Engineer: This site on acylphosphatase from Puniceicoccales mixes charged side chains, many of them acidic, with small nonpolar patches. A binder has to displace water from that surface without leaving buried charges unpaired.

The target sequence is MTDTVFYLDCWFTGHVQGVGFRYQSASTAKGFEVSGTVQNLADGRVYLRAEGEEAEIRAFYDTLAEEMEDYIRDVEVKTGNGARSCQGFSILT

The starting minibinder, 66 residues long, is SRFGLPLSPAIMAKVAERAAAKARRQGSPEALQLVEQYREVAKTADDEERQRRFREFLRRFREIVP

Computed backbone of the complex, before any changes:
């Protein structure tokens, strides 16, 4: 029984809302063994959380960041290990 | 991508191991050969070149094993 996962929290700044960012995030996540969430924040950023095996999560992030590079002006990333908090990958409103 | 995170050699090795396992499960000699070519990329001394070649490997691998 595993109760600890690697997690990655990202805050994307730029022209990231209203451009399909959340949809693309969920679509890309289908190609990896990841769970998590993605949502627009009131301050104009996009917040993404991903959980799973570290190598999967890092590969997912690198793929997504490459796909959305033209929309991103800046990103803040925090990682760690903790209790699993997400099942599947969901877009939050 | 200029927003990618620097990946340690240890993480790159784990990604390659998972890729090889996935390729074996799907019975894809093409994908396994790509992982073998990637093993030489891991020996690249220059960090920036190694990171670029690793991203190219990931892109090519996903084309074969989506």
């Amino acid at each position: 029984m595993t109760d600890t996962v690697f997690y990655l929290d990202c805050w994307f700044t730029g022209h990231v809302q209203g451009v399909g960012f959340r949809y693309q995030s969920a679509s890309t996540a289908k190609g990896f063994e990841v769970s998590g969430t993605v949502q627009n924040l009131a301050d104009g950023r996009v917040y993404l959380r991903a959980e799973g095996e570290e190598a999967e999560i890092r590969a997912f992030y690198d793929t997504l960041a490459e796909e959305m590079e033209d929309y991103i002006r800046d990103v803040e990333v925090k990682t760690g290990n903790g209790a699993r908090s997400c099942q599947g990958f969901s877009i939050l409103t | 991508s200029r927003f990618g995170l620097p990946l340690s050699p240890a993480i790159m090795a784990k990604v390659a191991e998972r890729a090889a396992a996935k390729a074996r499960r799907q019975g894809s000699p093409e994908a396994l050969q790509l992982v073998e070519q990637y093993r030489e990329v891991a020996k690249t001394a220059d960090d920036e070149e190694r990171q670029r070649r690793f991203r190219e490997f990931l892109r090519r691998f996903r084309e074969i094993v989506p």

Analyst: All structures and binding outcomes here are computational estimates, and none has been measured. Residues belong to the binder unless I assign them to the target. Each trial mutates the baseline, meaning the best design so far.

Engineer: Does binding get worse or better with R2H?

Analyst: Worse, by prediction. In the N-terminal loop, R2 forms a salt bridge with target E69 and a hydrogen bond to the backbone of target I72. The variant has no reliable placement. Histidine, shorter and mostly neutral, probably cannot replace arginine's reach and charge.

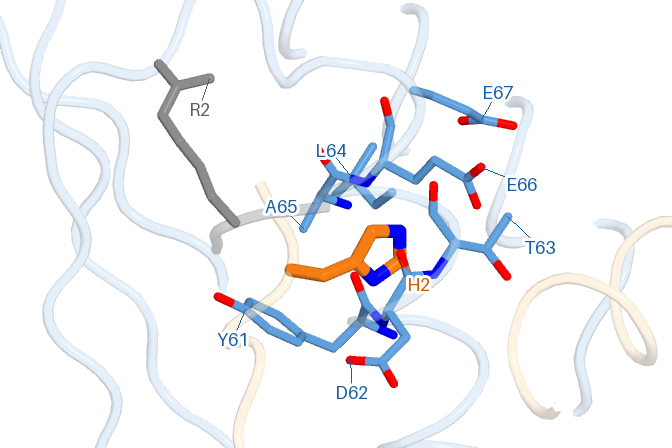
R2H overlaid on the baseline pose near target D62, A65 and E66, with the old side chain gray, the new one orange and target residues blue. Here and below, any dashes link polar atoms that lie close in one sampled model; the text counts only contacts that most of the models share.

Engineer: If we swap in E17G, does the binder hold on any differently?

Analyst: Yes, it is predicted to hold on far better, and becomes the baseline. Neither residue at this helix 1 position steadily touches the target. Elsewhere, L7 and V15 gain packing against target A59, and I11 against target A55, while R2 loses its hydrogen bond. The helix may settle differently, making the benefit indirect.

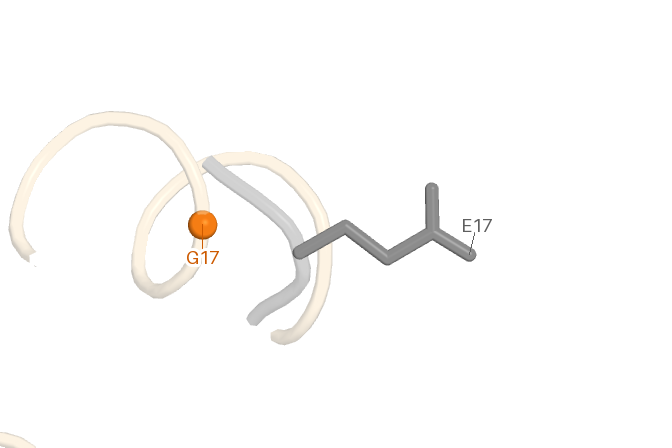
E17G, with no target residue close enough to draw.

Engineer: Suppose someone swaps in G4W+R62Q. Is that an upgrade?

Analyst: No, a large predicted downgrade, with no dependable bound arrangement. Loop residue G4 grazes target Y61, D62 and A65, where tryptophan may not fit. On helix 3, R62 lies against target F32 and pairs with target E67, a salt bridge glutamine cannot make. Either mutation could be responsible.

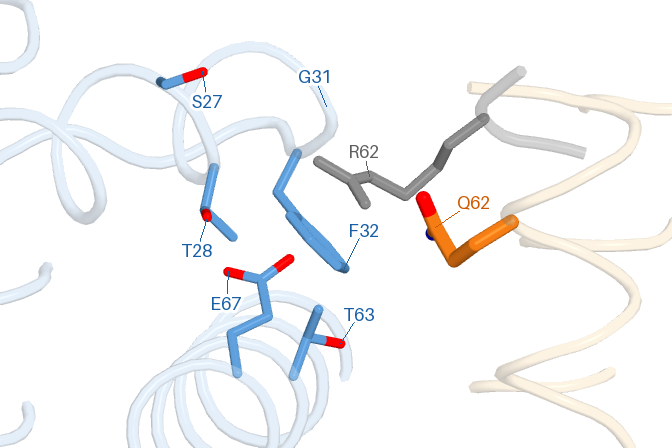
R62Q beside target G31, F32 and E67.

Engineer: Is binding worse or better with S1K+L5Y?

Analyst: Far worse, the predictions say. In the loop, S1 hydrogen-bonds to the backbone of target A65 and touches target E66. L5 rests on target Y61 while its backbone bonds to target D62. Larger side chains might dislodge this stretch, but the variant's contacts are too uncertain to tell.

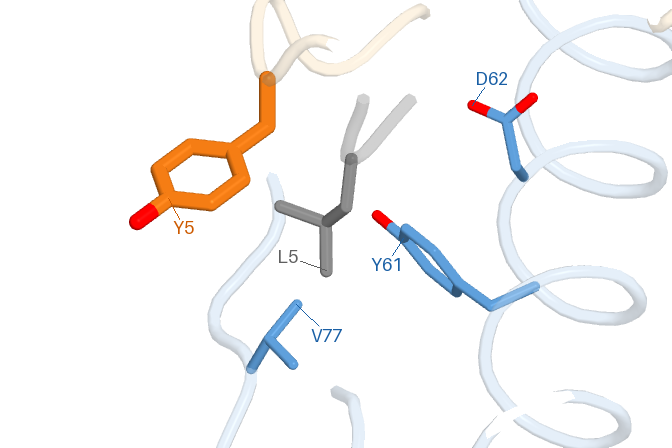
L5Y overlaid on the baseline pose near target Y61, D62 and V77.

Engineer: Does L7Q+I11M change the binder's hold?

Analyst: Yes, it is expected to lose much of its hold, and no clear pose emerges. Loop residue L7 covers target R58 and A59, while I11 on helix 1 covers target A55 and R58. Alanine methyls and arginine's hydrocarbon stem make a nonpolar patch, which polar glutamine and flexible methionine may fit less well.

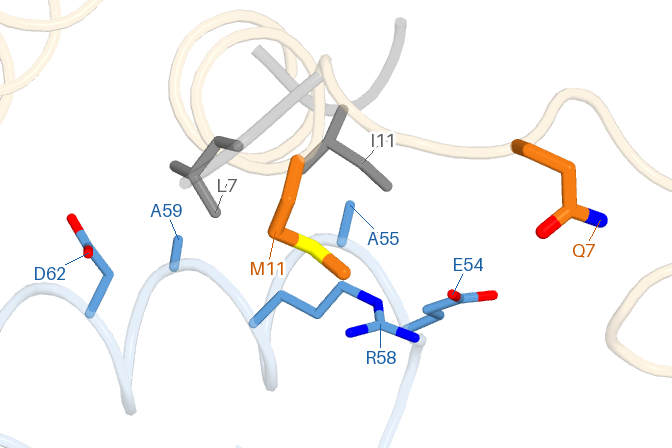
L7Q+I11M overlaid on the baseline pose near target A55, R58 and A59.

Engineer: Would A10E+E56A be an upgrade?

Analyst: Yes, a predicted upgrade, and both mutations carry forward. Neither position, on helices 1 and 3 respectively, has a steady target contact before or after, so direct contacts don't explain it. Elsewhere, L5 gains packing with target R58, L7 with target D62 and V15 with the target's own E56, while R62 leaves target F32.

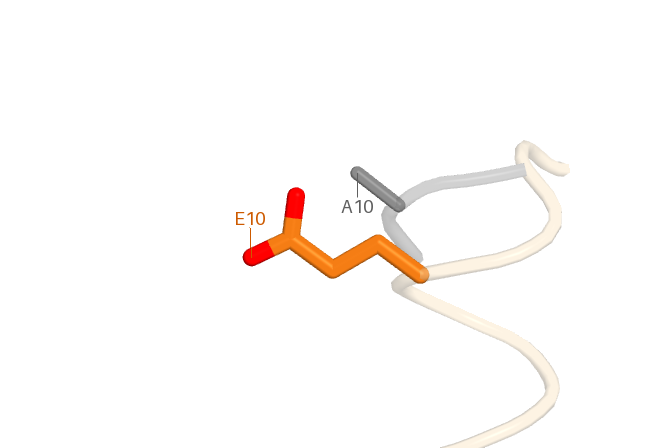
A10E, with no target residue within drawing distance.

Engineer: Does binding get worse or better with R62M+V65L?

Analyst: Better, as modelled, so this is the new baseline. M62 keeps arginine's packing against target T28 and G31 without the bridge to target E67. Position 65, in the terminal loop, still makes no lasting contact. I11 gains contact with target R58, while R2 and K14 lose bridges to target E69 and E53. Those charge pairs seem dispensable here, though neither mutation can be credited alone.

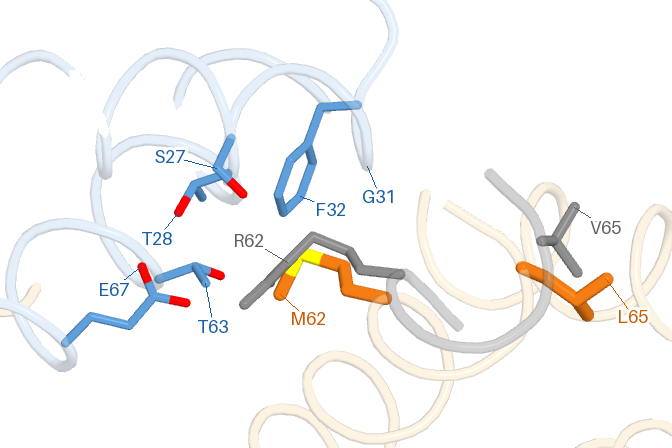
R62M+V65L with target T28, G31 and E67.

Engineer: With F3Y+L7H+V15F, does it hold on any differently?

Analyst: Yes, its predicted hold is far weaker, with no trustworthy placement. Loop residue F3 lies across target I72, R73, D74 and V75, and L7 meets target R58, A59 and D62. V15, on helix 1, fits against target F32, A55, E56 and A59. Extra polarity in the loop or a bulky ring at 15 could each spoil this packing.

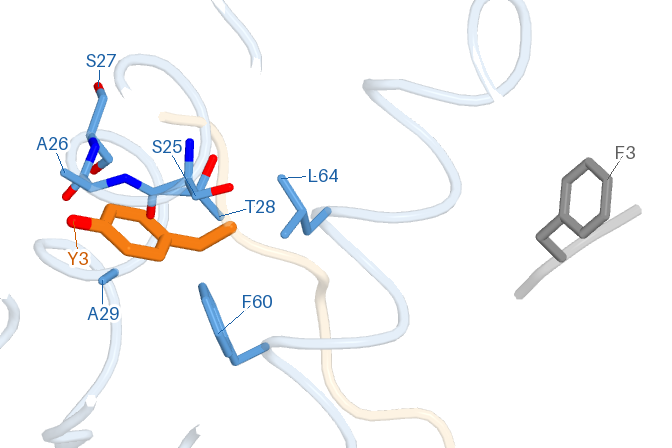
F3Y overlaid on the baseline pose, with target T28, F60 and L64.

Engineer: Suppose we take G17E+A19L+M62R. Is that an upgrade?

Analyst: Yes, a computed upgrade, and all three enter the baseline. E17 still has no steady contact, L19 on helix 1 newly brushes target G31, and R62 only skims target S27, T28 and K30. R18 gains packing on target F32, while V15 leaves target F32 and A59, and F61 leaves target G31. Leucine may shift helix 1, but its effect isn't isolated. Evidently glycine at 17 is not essential in this setting.

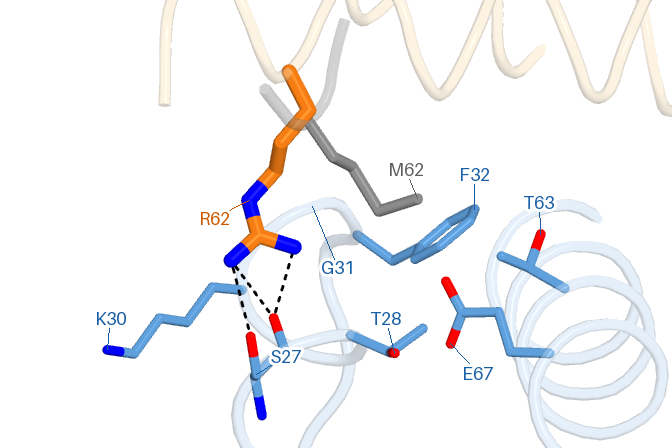
M62R beside target S27, T28 and K30.

Engineer: Is binding worse or better with F54N+L58V?

Analyst: Far worse is the prediction. From helix 3, F54 covers target A59 and L58 meets target F32. The variant cannot be placed with any certainty. Polar asparagine and shorter valine probably remove nonpolar coverage, and might also loosen the binder's own fold.

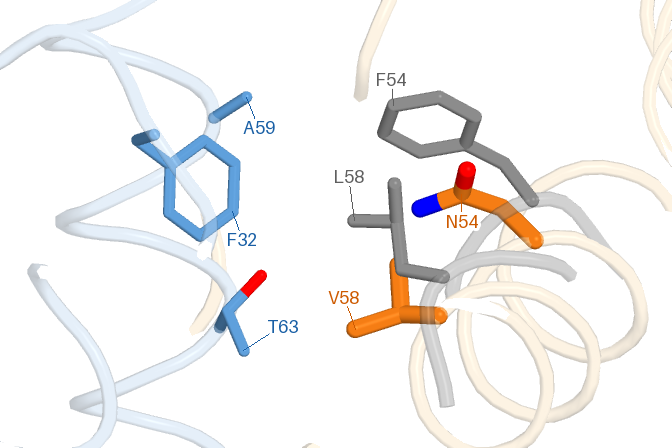
F54N+L58V overlaid on the baseline pose near target F32, A59 and T63.

Engineer: If we swap in V15R+L58S, does the hold change?

Analyst: Yes, the modelled hold weakens greatly. Position 15 trades packing on target A55 and E56 for contact with target F32 and a salt bridge to target E56. S58 loses leucine's contact with target F32, K14 leaves target A55, and R18 gains a bridge to target E33. The added charge pairs apparently cannot repay the lost packing.

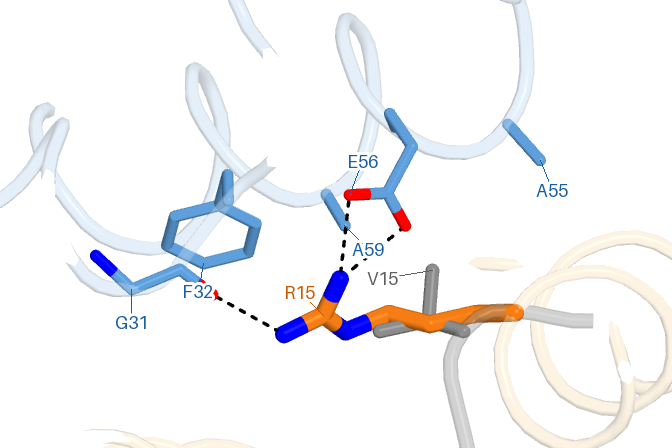
V15R among target F32, A55 and E56.

Engineer: Would F3M+R55Y upgrade binding?

Analyst: No, it is a large predicted downgrade. M3 keeps the backbone hydrogen bond to target Y61 and touches target I72 and V75, but misses target R73 and D74. On helix 3, Y55 still meets target E66, but replaces the salt bridge to target D62 with a hydrogen bond and packing. V15 also leaves target E56. Losing either the flat ring at 3 or the charge at 55 could matter.

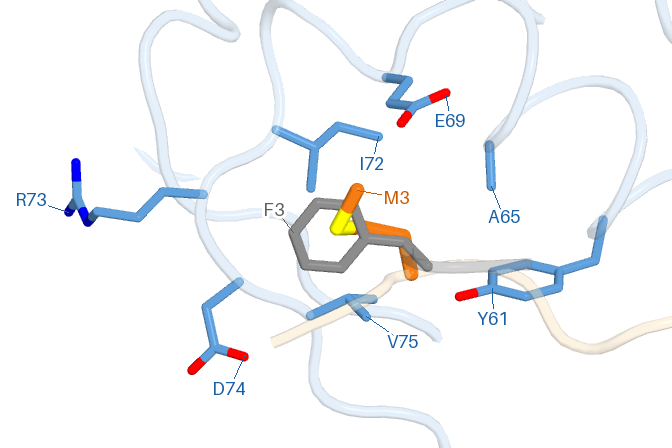
F3M beside target Y61 and I72 through V75.

Engineer: Does K14H+R18L+Q37R make binding worse or better?

Analyst: Far worse, by prediction, leaving the pose unresolved. On helix 1, K14 touches target A55, while R18 bonds to the backbone of target G31, lies against target F32 and E33, and pairs with target E56. Q37, on helix 2, has no steady contact. Leucine cannot make R18's polar bonds, so it is a plausible but unproven cause.

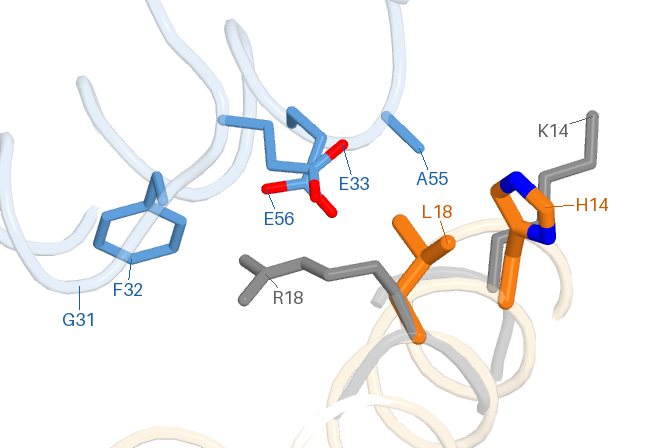
K14H+R18L overlaid on the baseline pose near target G31, F32, A55 and E56.

Engineer: Does the binder hold on differently with E10A+L19A+L65V?

Analyst: Yes, it is expected to hold far less well. The only direct loss is L19's light touch on target G31. However, L7 leaves target A59 and D62, and V15 leaves target E56, while F3, L5 and I11 pick up target E69, V77 and E54 respectively. Together, these peripheral positions seem to influence how the binder sits.

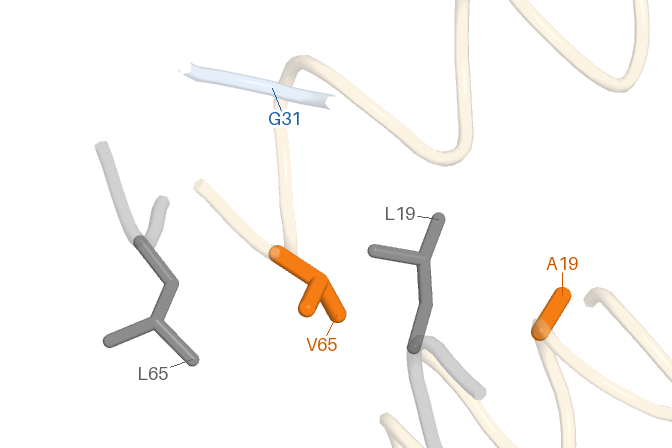
L19A+L65V with target G31.

Engineer: Suppose someone swaps in K14H+Y38F+V41A. An upgrade?

Analyst: No, more of a wash in the predictions, so the baseline stays. H14 touches target A55 as lysine does, and positions 38 and 41 on helix 2 remain without steady contacts. R59 gains a bridge to target E66 as V15 leaves target A55 and E56. This tolerance suggests K14H is not the main problem in K14H+R18L+Q37R.

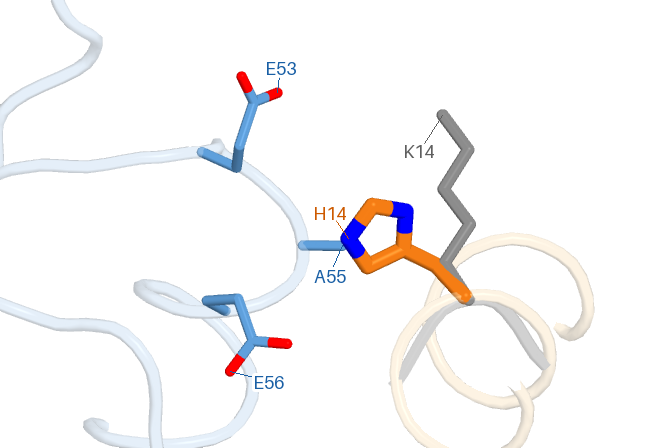
K14H near target E53, A55 and E56.

Engineer: Is binding worse or better with L5K+V15L+R62V?

Analyst: Far worse, as computed, with no convincing bound pose. L5 packs against target R58 and Y61, so lysine would bring a positive charge beside another. Leucine might crowd V15's spot against target A55 and E56, while R62 has only glancing contacts to lose. Their effects can't be separated.

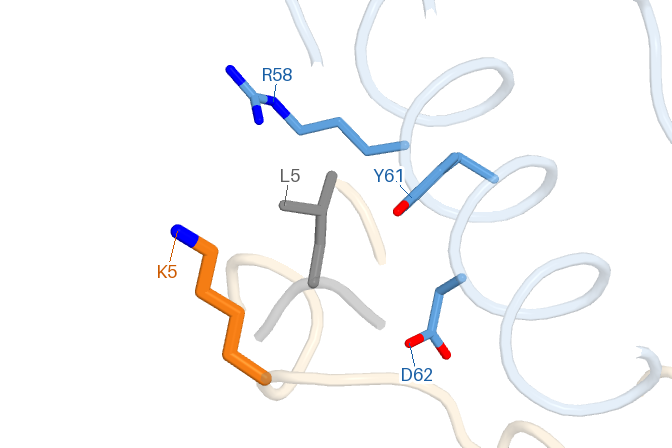
L5K overlaid on the baseline pose near target R58, Y61 and D62.

Engineer: If we swap in S1H+I11T+R18L, is the hold any different?

Analyst: Yes, the predicted hold drops sharply. H1 sits more fully against target A65 and E66 than serine does, but T11 keeps only target A55, losing target R58. L18 merely touches target E56, without arginine's polar bonds. V15, Q51 and F54 lose contacts too, suggesting that the disruption spreads.

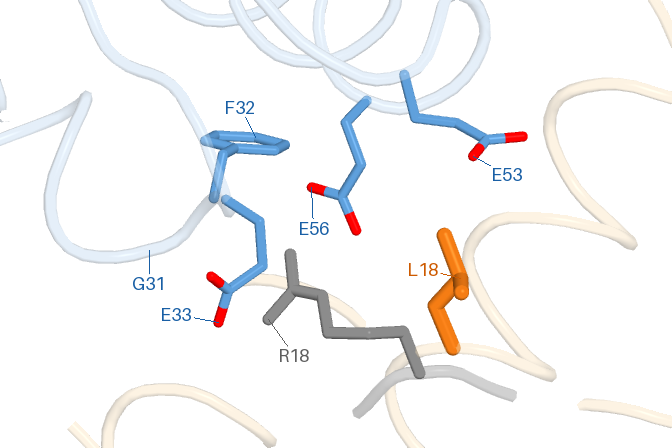
R18L near target G31, F32, E33 and E56.

Engineer: Would L7F+R18W be an upgrade?

Analyst: No, a large downgrade is predicted. F7 keeps leucine's partners. W18 touches target E33 and E56 and hydrogen-bonds to the latter, but loses the salt bridge and the contacts with target G31 and F32. Although S1, F3 and I11 gain contacts, L5 loses its backbone bond to target D62, and K14 and V15 lose packing. The larger rings may displace their neighbours.

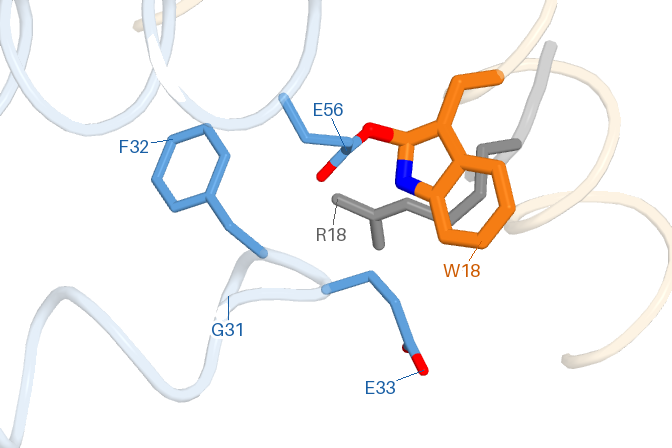
R18W beside target G31, F32, E33 and E56.

Engineer: Which design is best overall?

Analyst: The one carrying A10E+A19L+E56A+V65L, with positions 17 and 62 back at their starting residues. It is predicted to bind far better than the start, and its interface is modelled with confidence.

Its sequence is SRFGLPLSPEIMAKVAERLAAKARRQGSPEALQLVEQYREVAKTADDEERQRRFRAFLRRFREILP

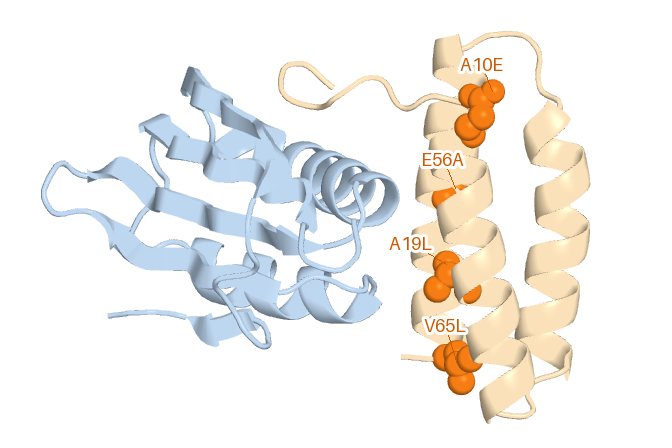
The whole final complex, with the target pale blue, the binder pale orange and side chains that differ from the start as orange spheres.

Engineer: What does this target want from a binder?

Analyst: The predictions favor nonpolar packing flanked by well-placed polar bonds. The loop supplies a flat ring, F3, over target I72 through V75, with L5 and L7 around target R58 and backbone bonds to target Y61 and D62. Branched, nonpolar I11 and V15 cover target A55, F54 covers target A59, and L58 meets target F32. Arginine suits 18, reaching target G31 and E56, and 55, which joins Q51 at target D62.

They also favor keeping E10, L19 and L65 as a group, despite their scant contact, while position 14 appears to tolerate histidine. Most mutations come in combinations, so rules for single positions remain inferences. The pattern argues against putting polar or oversized side chains on the nonpolar patches, replacing R18, or giving up packing to add salt bridges.